Mutating a minibinder against Mediator subunit 31

The target was Mediator of RNA polymerase II transcription subunit 31 from Apansporoblastina, possibly a single domain of it. All structures and outcomes here come from a prediction model and may not match real binding.

Target sequence: MSGSRFERELEFVQLLCNPEYLRWLAHEGYFESEEFRSYLRYLEYWRRPEYSRFLSYPQCLAILERLNNGNVNDIMNNESLFSALGEQQYFIWLNKHREDWNKQ

Starting design: SSIARAEEYRQQLEDLFDELAPIIKKADKKGQEDMLEWTKLIFMAVQGGGNLKARKQAKAVYKKLIKDQPNAKPLLKEIDEVFEEAMDFLNQ

This is the structural model for those sequences.
């Protein structure tokens, strides 16, 4: 049972890196719900090392922090932010392969 | 859903870049730099929610890569096709 919750929250917290997903949440009114905003604060536990090690997209924690401490509209409309996240994703991908190229 | 489809495109492109990685490793320095720049631009365009500046830059590099990397051409074309589908989806 807790593994199922773990898996759903793992998937959800990482979807926060998807600007289309954030726009959908805003369109459906989720960011106006105090219950939803409390849930986002609860998800900050993924920042603890024993949880963050499971994140394929650890940059989702930066988005989560901004959602909890900033204006959602400023985040969703910030093309530079999401392009920078894309560049960060590229370097994560590159480092996965570069270790094979340079160290071995 | 549209969210799931966007994530599917992102994953599909990353899988294709994983297939490209050994080709990049074996290329000369210029080929490596060009293919890596192209890859970076695609990550930025797609994660940027359909960023049109990065899309334009990626297409310019693609035209060079198709000419310069004939052995990779089928995979480069597949990546470009998925990329353009993803960009069309993200910008509708």
């Amino acid at each position: 049972m807790s593994g199922s919750r773990f898996e759903r929250e793992l998937e959800f917290v990482q979807l926060l890196c998807n600007p289309e997903y954030l726009r959908w949440l805003a369109h459906e009114g989720y960011f106006e719900s105090e219950e939803f905003r409390s849930y986002l604060r609860y998800l900050e536990y993924w920042r603890r090392p024993e949880y963050s090690r499971f994140l394929s997209y650890p940059q989702c924690l930066a988005i989560l922090e901004r959602l909890n401490n900033g204006n959602v509209n400023d985040i969703m409309n910030n093309e530079s932010l999401f392009s920078a996240l894309g560049e960060q994703q590229y370097f994560i991908w590159l480092n996965k392969h570069r270790e094979d190229w340079n160290k071995q | 859903s549209s969210i799931a489809r966007a994530e599917e495109y992102r994953q599909q492109l990353e899988d294709l870049f994983d297939e490209l990685a050994p080709i990049i490793k074996k290329a000369d320095k210029k080929g490596q730099e060009d293919m890596l720049e192209w890859t970076k631009l695609i990550f930025m365009a797609v994660q940027g929610g359909g960023n049109l500046k990065a899309r334009k830059q990626a297409k310019a590099v693609y035209k060079k890569l198709i000419k310069d990397q004939p052995n990779a051409k089928p995979l480069l074309k597949e990546i470009d096709e998925v990329f353009e589908e993803a960009m069309d989806f993200l910008n509708q």

The 92-residue binder lay against a mostly helical site, chiefly through its first two helices. Binder F17, L36, T39 and F43 gathered around target W93, with D18 hydrogen bonded to target W93 and H97. Binder I24 and K25 covered target W101, while I3 and L90 reached the target's E20 to W24 stretch. Every mutation below was made in the binder, on the best design so far, and judged against that design.

The first design carried F43Y in helix 2, where the phenylalanine packed on target Q89, Y90 and W93. The calculation had no real preference, and F43 stayed. Tyrosine kept all three contacts, so the added hydroxyl seemed to be merely tolerated.

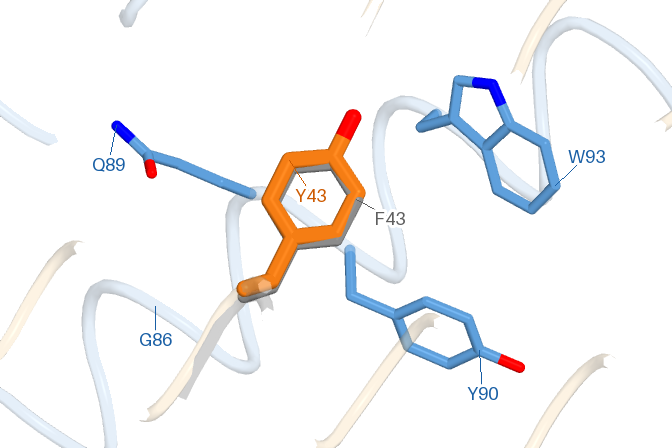
F43Y beside target G86, Q89, Y90 and W93, with the old side chain gray, the new one orange and target residues blue. In every panel, a dashed line is a polar contact in that particular model; only those that persist from model to model count as bonds in the text.

E7D shortened a helix 1 glutamate that only grazed target Y57. The result was about even, so E7 was retained. The aspartate hydrogen bonded to target N18, with no evident benefit.

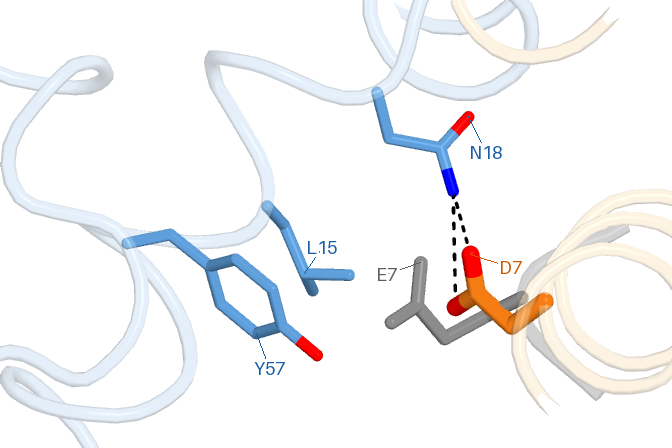
E7D with target L15, N18 and Y57.

N51S changed a loop asparagine that hydrogen bonded to target S83. The calculation was indifferent, and N51 remained. Serine only brushed target E79 and S83, suggesting that the hydrogen bond was dispensable.

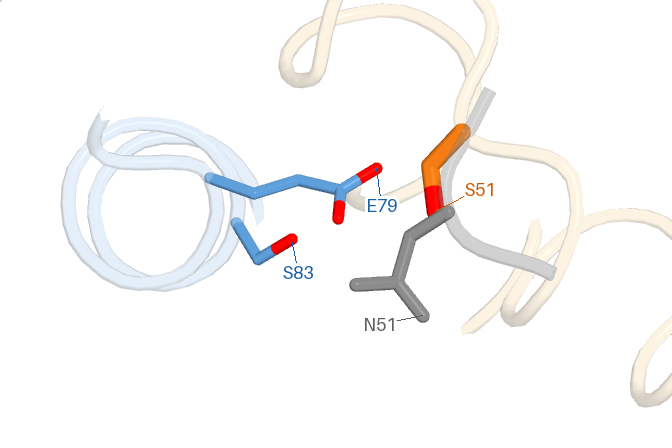
N51S with target E79 and S83.

R10K/W38Y altered residues in helices 1 and 2, neither in steady contact with the target. The pair was favored by the calculation and became the best design so far. K10 formed a salt bridge with target E20, while Y38 stayed clear of the target. Binder A6 now packed on E20, and binder E7 hydrogen bonded to target N18, though close to E20's like charge. Binder Q47 left target L85 and G86. The lysine may have helped by offsetting this acidic patch, but neither mutation was tested alone.

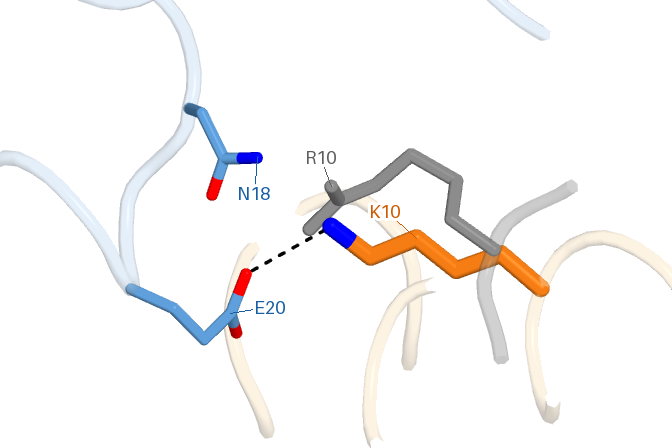
R10K with target N18 and E20.

K40R replaced a helix 2 lysine lying against target E87 and Y90. The calculation favored it, and it was carried forward. Arginine preserved both contacts and added a salt bridge to E87, probably because its longer reach and broad guanidinium group suited the carboxylate.

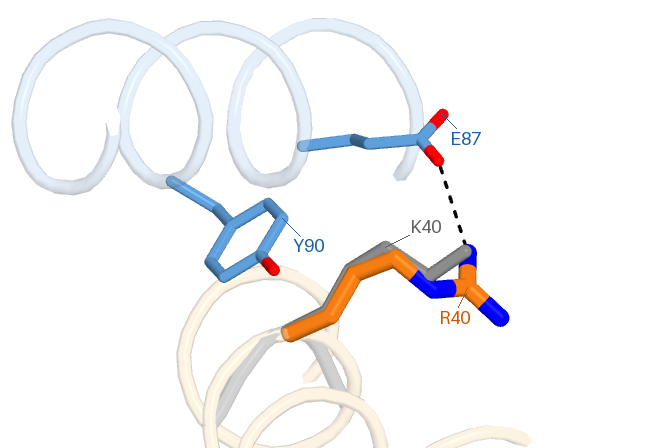
K40R with target E87 and Y90.

In A21I/N51H, the helix 1 alanine had packed on target H97, and the loop asparagine by now barely reached target E79 and S83. This design was strongly disfavored and was dropped. I21 added target W93, and H51 packed on E79 and S83. However, binder T39 lost W93, binder L90 lost target E20, and the backbone hydrogen bond from binder G49 to target R23 disappeared. Either larger side chain may have shifted the binder.

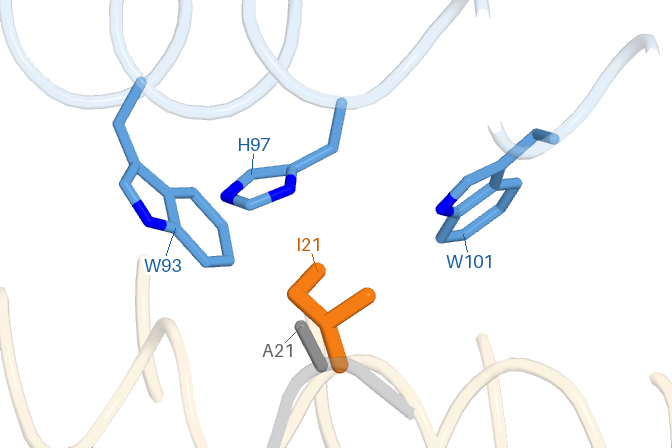
A21I with target W93, H97 and W101.

L75V changed a helix 4 leucine with no steady target contact. It was disfavored by the calculation, so L75 stayed. Valine made no steady contact either, and small shifts elsewhere did not explain the result. A shorter, beta-branched residue may have supported the binder's own helices less well.

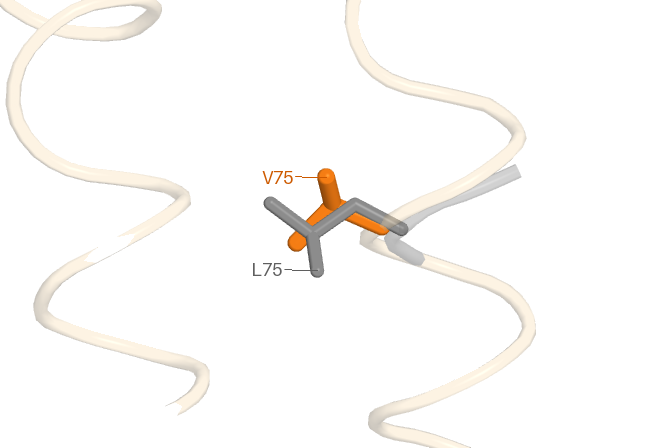
L75V, with no target residue near enough to be drawn.

F17Y/L36D changed two residues that packed on target W93, with L36 also touching target W101. The calculation strongly disfavored the pair, and it was set aside. Y17 stayed on W93, but D36 traded both tryptophans for a salt bridge to target R98. Binder E14 and D18 also lost their salt bridges to target K96. Putting a charge in an aromatic patch was the likelier cause, though it was not isolated.

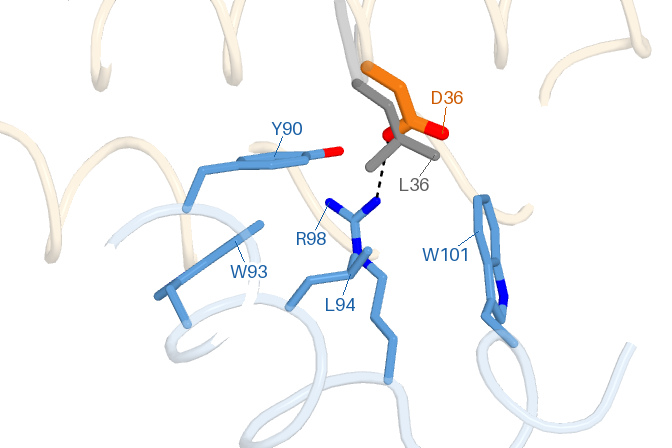
L36D with target Y90, W93, L94, R98 and W101.

Next came I24V/F43I, at the isoleucine on target W101 and the phenylalanine on target Q89, Y90 and W93. Strongly disfavored, it went no further. V24 still reached W101, whereas I43 lost W93, as did binder E14. Isoleucine perhaps could not span the surface that a flat ring had covered, although the smaller valine may have contributed.

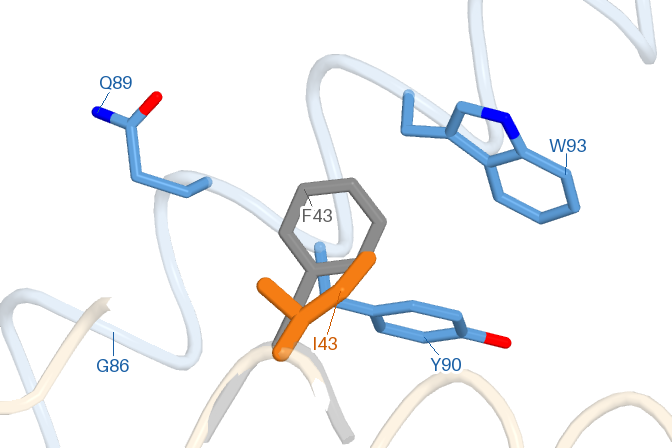
F43I with target G86, Q89, Y90 and W93.

K10R/T39I restored arginine where the lysine now only skimmed target N18 and E20, and replaced a threonine packed on target Y90 and W93. This was heavily disfavored by the calculation and not kept. R10 hydrogen bonded to target Y57, and I39 retained both aromatic contacts. The hydrogen bonds from binder E7 to target N18 and binder G49 to target R23 were lost. Either a redirected arginine or extra bulk at 39 could have disturbed the fit.

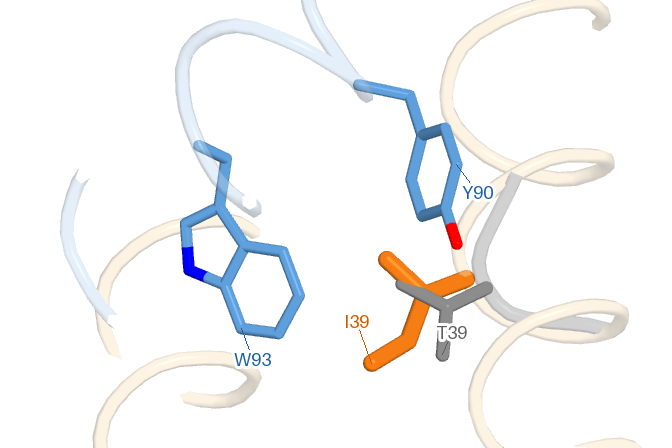
T39I with target Y90 and W93.

K25Y/G49E changed a helix 1 lysine lying on target D100, W101 and K103, and the loop glycine whose backbone bonded to target R23. The calculation strongly disfavored this design, and neither mutation was retained. Y25 kept only W101. E49 packed on target P19, R23 and F82, with a salt bridge to R23 in place of the backbone bond. Lost contacts at 25 or an altered loop could each have been responsible.

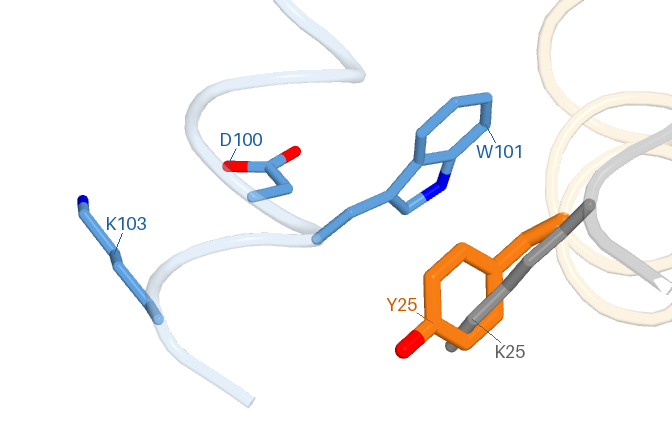
K25Y with target D100, W101 and K103.

N51T/L90I replaced the asparagine loosely adjoining target E79 and S83, and the helix 4 leucine on target E20. The pair was disfavored and discarded. T51 packed on E79 and hydrogen bonded to S83, but I90 only grazed target E20 and R23. Looser packing at binder position 90 may have outweighed the new bond.

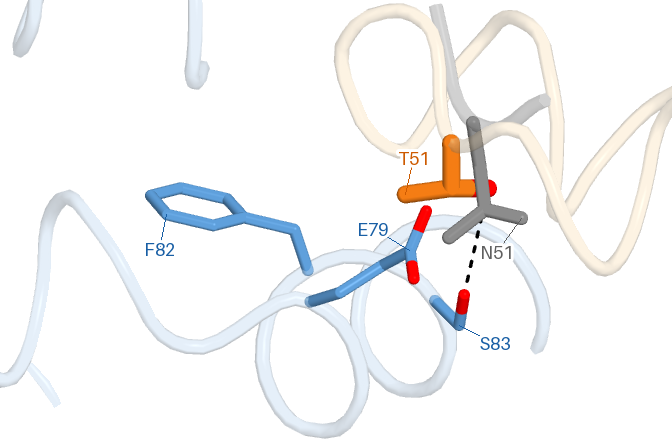
N51T with target E79, F82 and S83.

A21E put an acid in place of the alanine on target H97. It was neither favored nor disfavored, and A21 stayed. Glutamate packed on target W93 and H97, while binder L36 lost W93 and binder K25 lost target D100. The position apparently had room for a longer, flexible side chain.

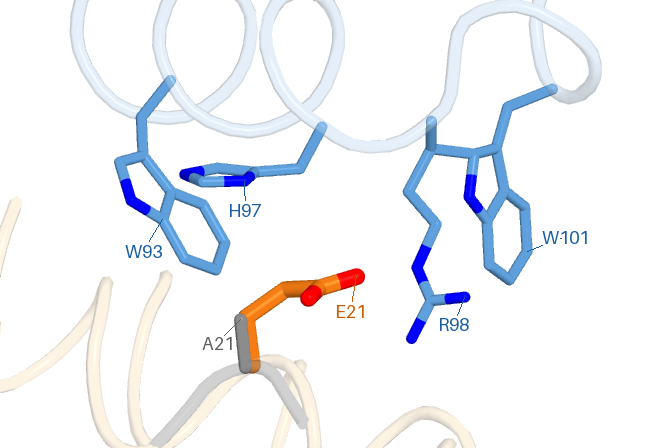
A21E with target W93, H97, R98 and W101.

L90Y revisited the leucine on target E20, this time alone. The calculation strongly disfavored it, leaving L90 in place. The tyrosine scarcely touched E20, binder I3 lost target W24, and the bond from binder G49 to target R23 was gone. The rigid ring probably fitted poorly and unsettled this end of the interface.

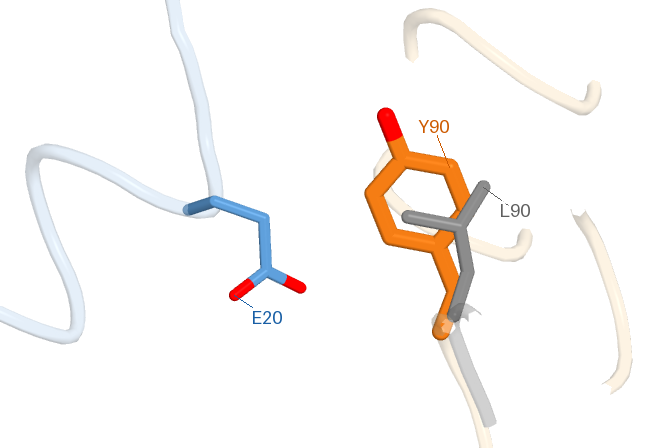
Binder mutation L90Y with target E20.

G49E was then made singly, at the glycine bonded through its backbone to target R23. It was strongly disfavored by the calculation and rejected. Glutamate again formed a salt bridge to R23 and packed on target P19, but the backbone bond was lost, as were binder I3's contact with target W24 and binder E7's with target N18. Glycine likely allowed a loop shape or close approach that glutamate could not. This mutation alone could account for the earlier K25Y/G49E result.

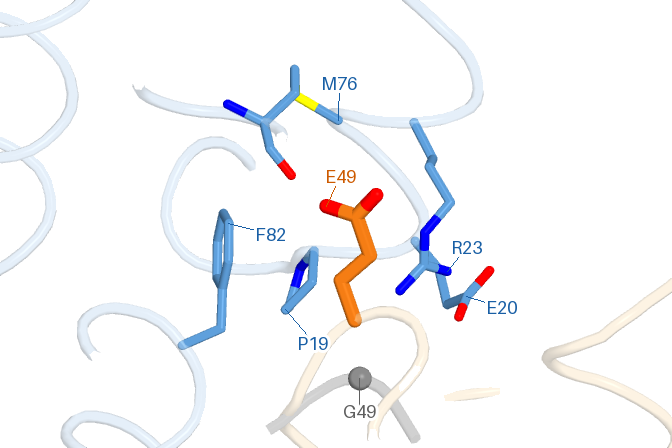
G49E with target P19, E20, R23, M76 and F82.

I24L/Q47F changed the isoleucine on target W101 and a helix 2 glutamine then resting on target Q89. The calculation favored the pair, making it the best design so far. L24 and F47 kept the same partners, and binder E14 lost target W93 and K96, so the contacts offered no clear explanation. Leucine's greater helix propensity or the ring's broader surface on Q89 may have helped.

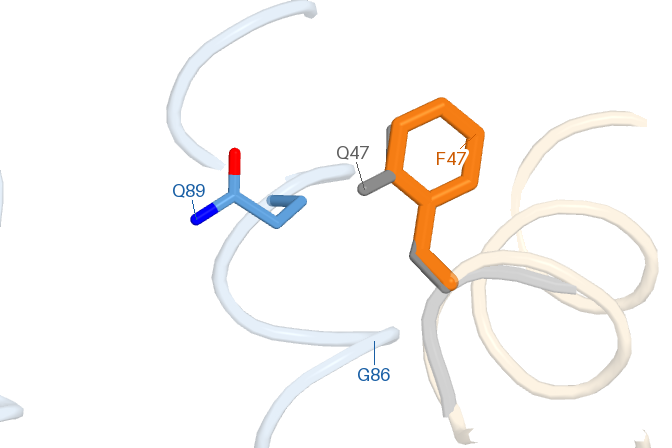
Q47F with target G86 and Q89.

A21P/F43I replaced the alanine, now on target H97 and W101, and the phenylalanine on target Q89, Y90 and W93. It was strongly disfavored and was not adopted. P21 kept its contacts, but I43 again missed W93, and binder R40 no longer packed on target E87. Proline may have strained helix 1, and the missing ring may have added to the cost.

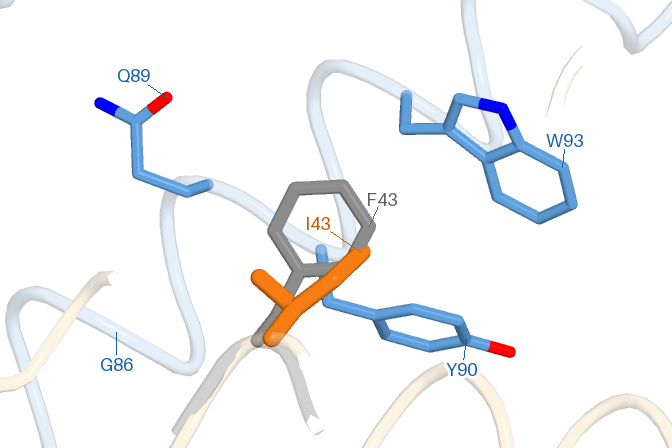
F43I with target G86, Q89, Y90 and W93.

A21E/N51S combined changes to the alanine on target H97 and W101 and the asparagine now packed on target S83. The calculation found little difference, and neither was kept. E21 touched only H97, and S51 hydrogen bonded to S83. As with each mutation alone, the small exchanges seemed to matter little.

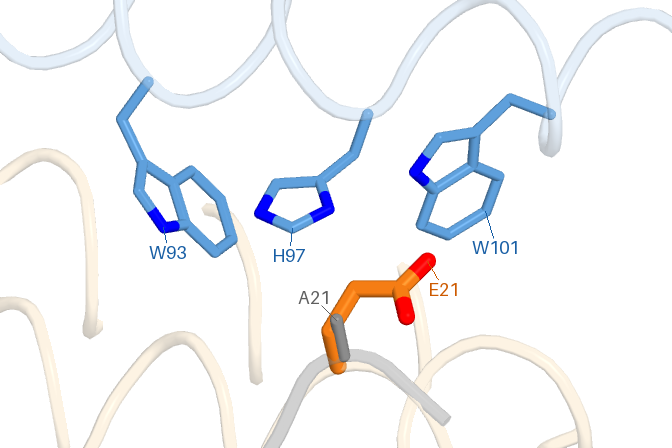
A21E with target W93, H97 and W101.

The best design overall carried R10K/I24L/W38Y/K40R/Q47F. It was strongly favored over the starting design, and its predicted interface was confident.

Final design: SSIARAEEYKQQLEDLFDELAPILKKADKKGQEDMLEYTRLIFMAVFGGGNLKARKQAKAVYKKLIKDQPNAKPLLKEIDEVFEEAMDFLNQ

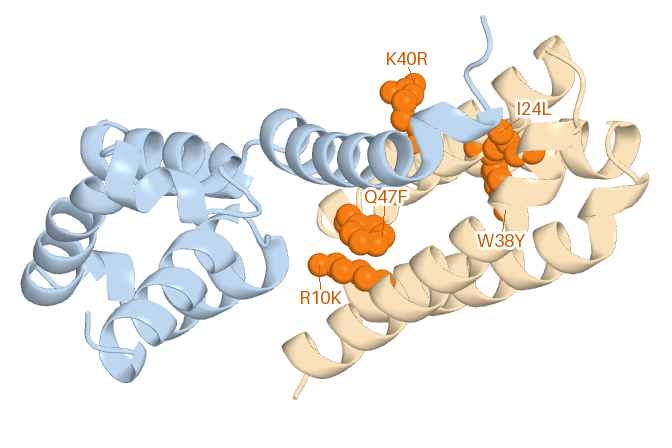
The final complex, with the target pale blue, the binder pale orange and side chains that differ from the start as orange spheres.

For this target, the predictions favored close packing over the aromatic surface of Y90, W93 and W101. The binder supplied it with F17, L24, L36, T39 and an aromatic ring at 43, where phenylalanine and tyrosine did equally well. Binder D18, never varied, added polar contacts to target W93, K96 and H97. Basic residues suited the acidic edges, most clearly binder R40 at target E87 and possibly binder K10 at target E20. Binder F47 on target Q89 was favored together with L24. Near target R23 and E20, the predictions preferred binder glycine at 49 and leucine at 90, and away from the interface they preferred leucine to valine at 75.

Binder positions 7, 21 and 51 tolerated aspartate, glutamate and serine, respectively, without gain. The predictions argued against glutamate at 49 and tyrosine at 90. Less certainly, because these came only in pairs, they argued against aspartate at 36, isoleucine at 39 or 43, and isoleucine or proline at 21. A new salt bridge accompanied improvement when the existing packing survived, but did not rescue designs that gave up aromatic contacts or the loop's backbone hydrogen bond.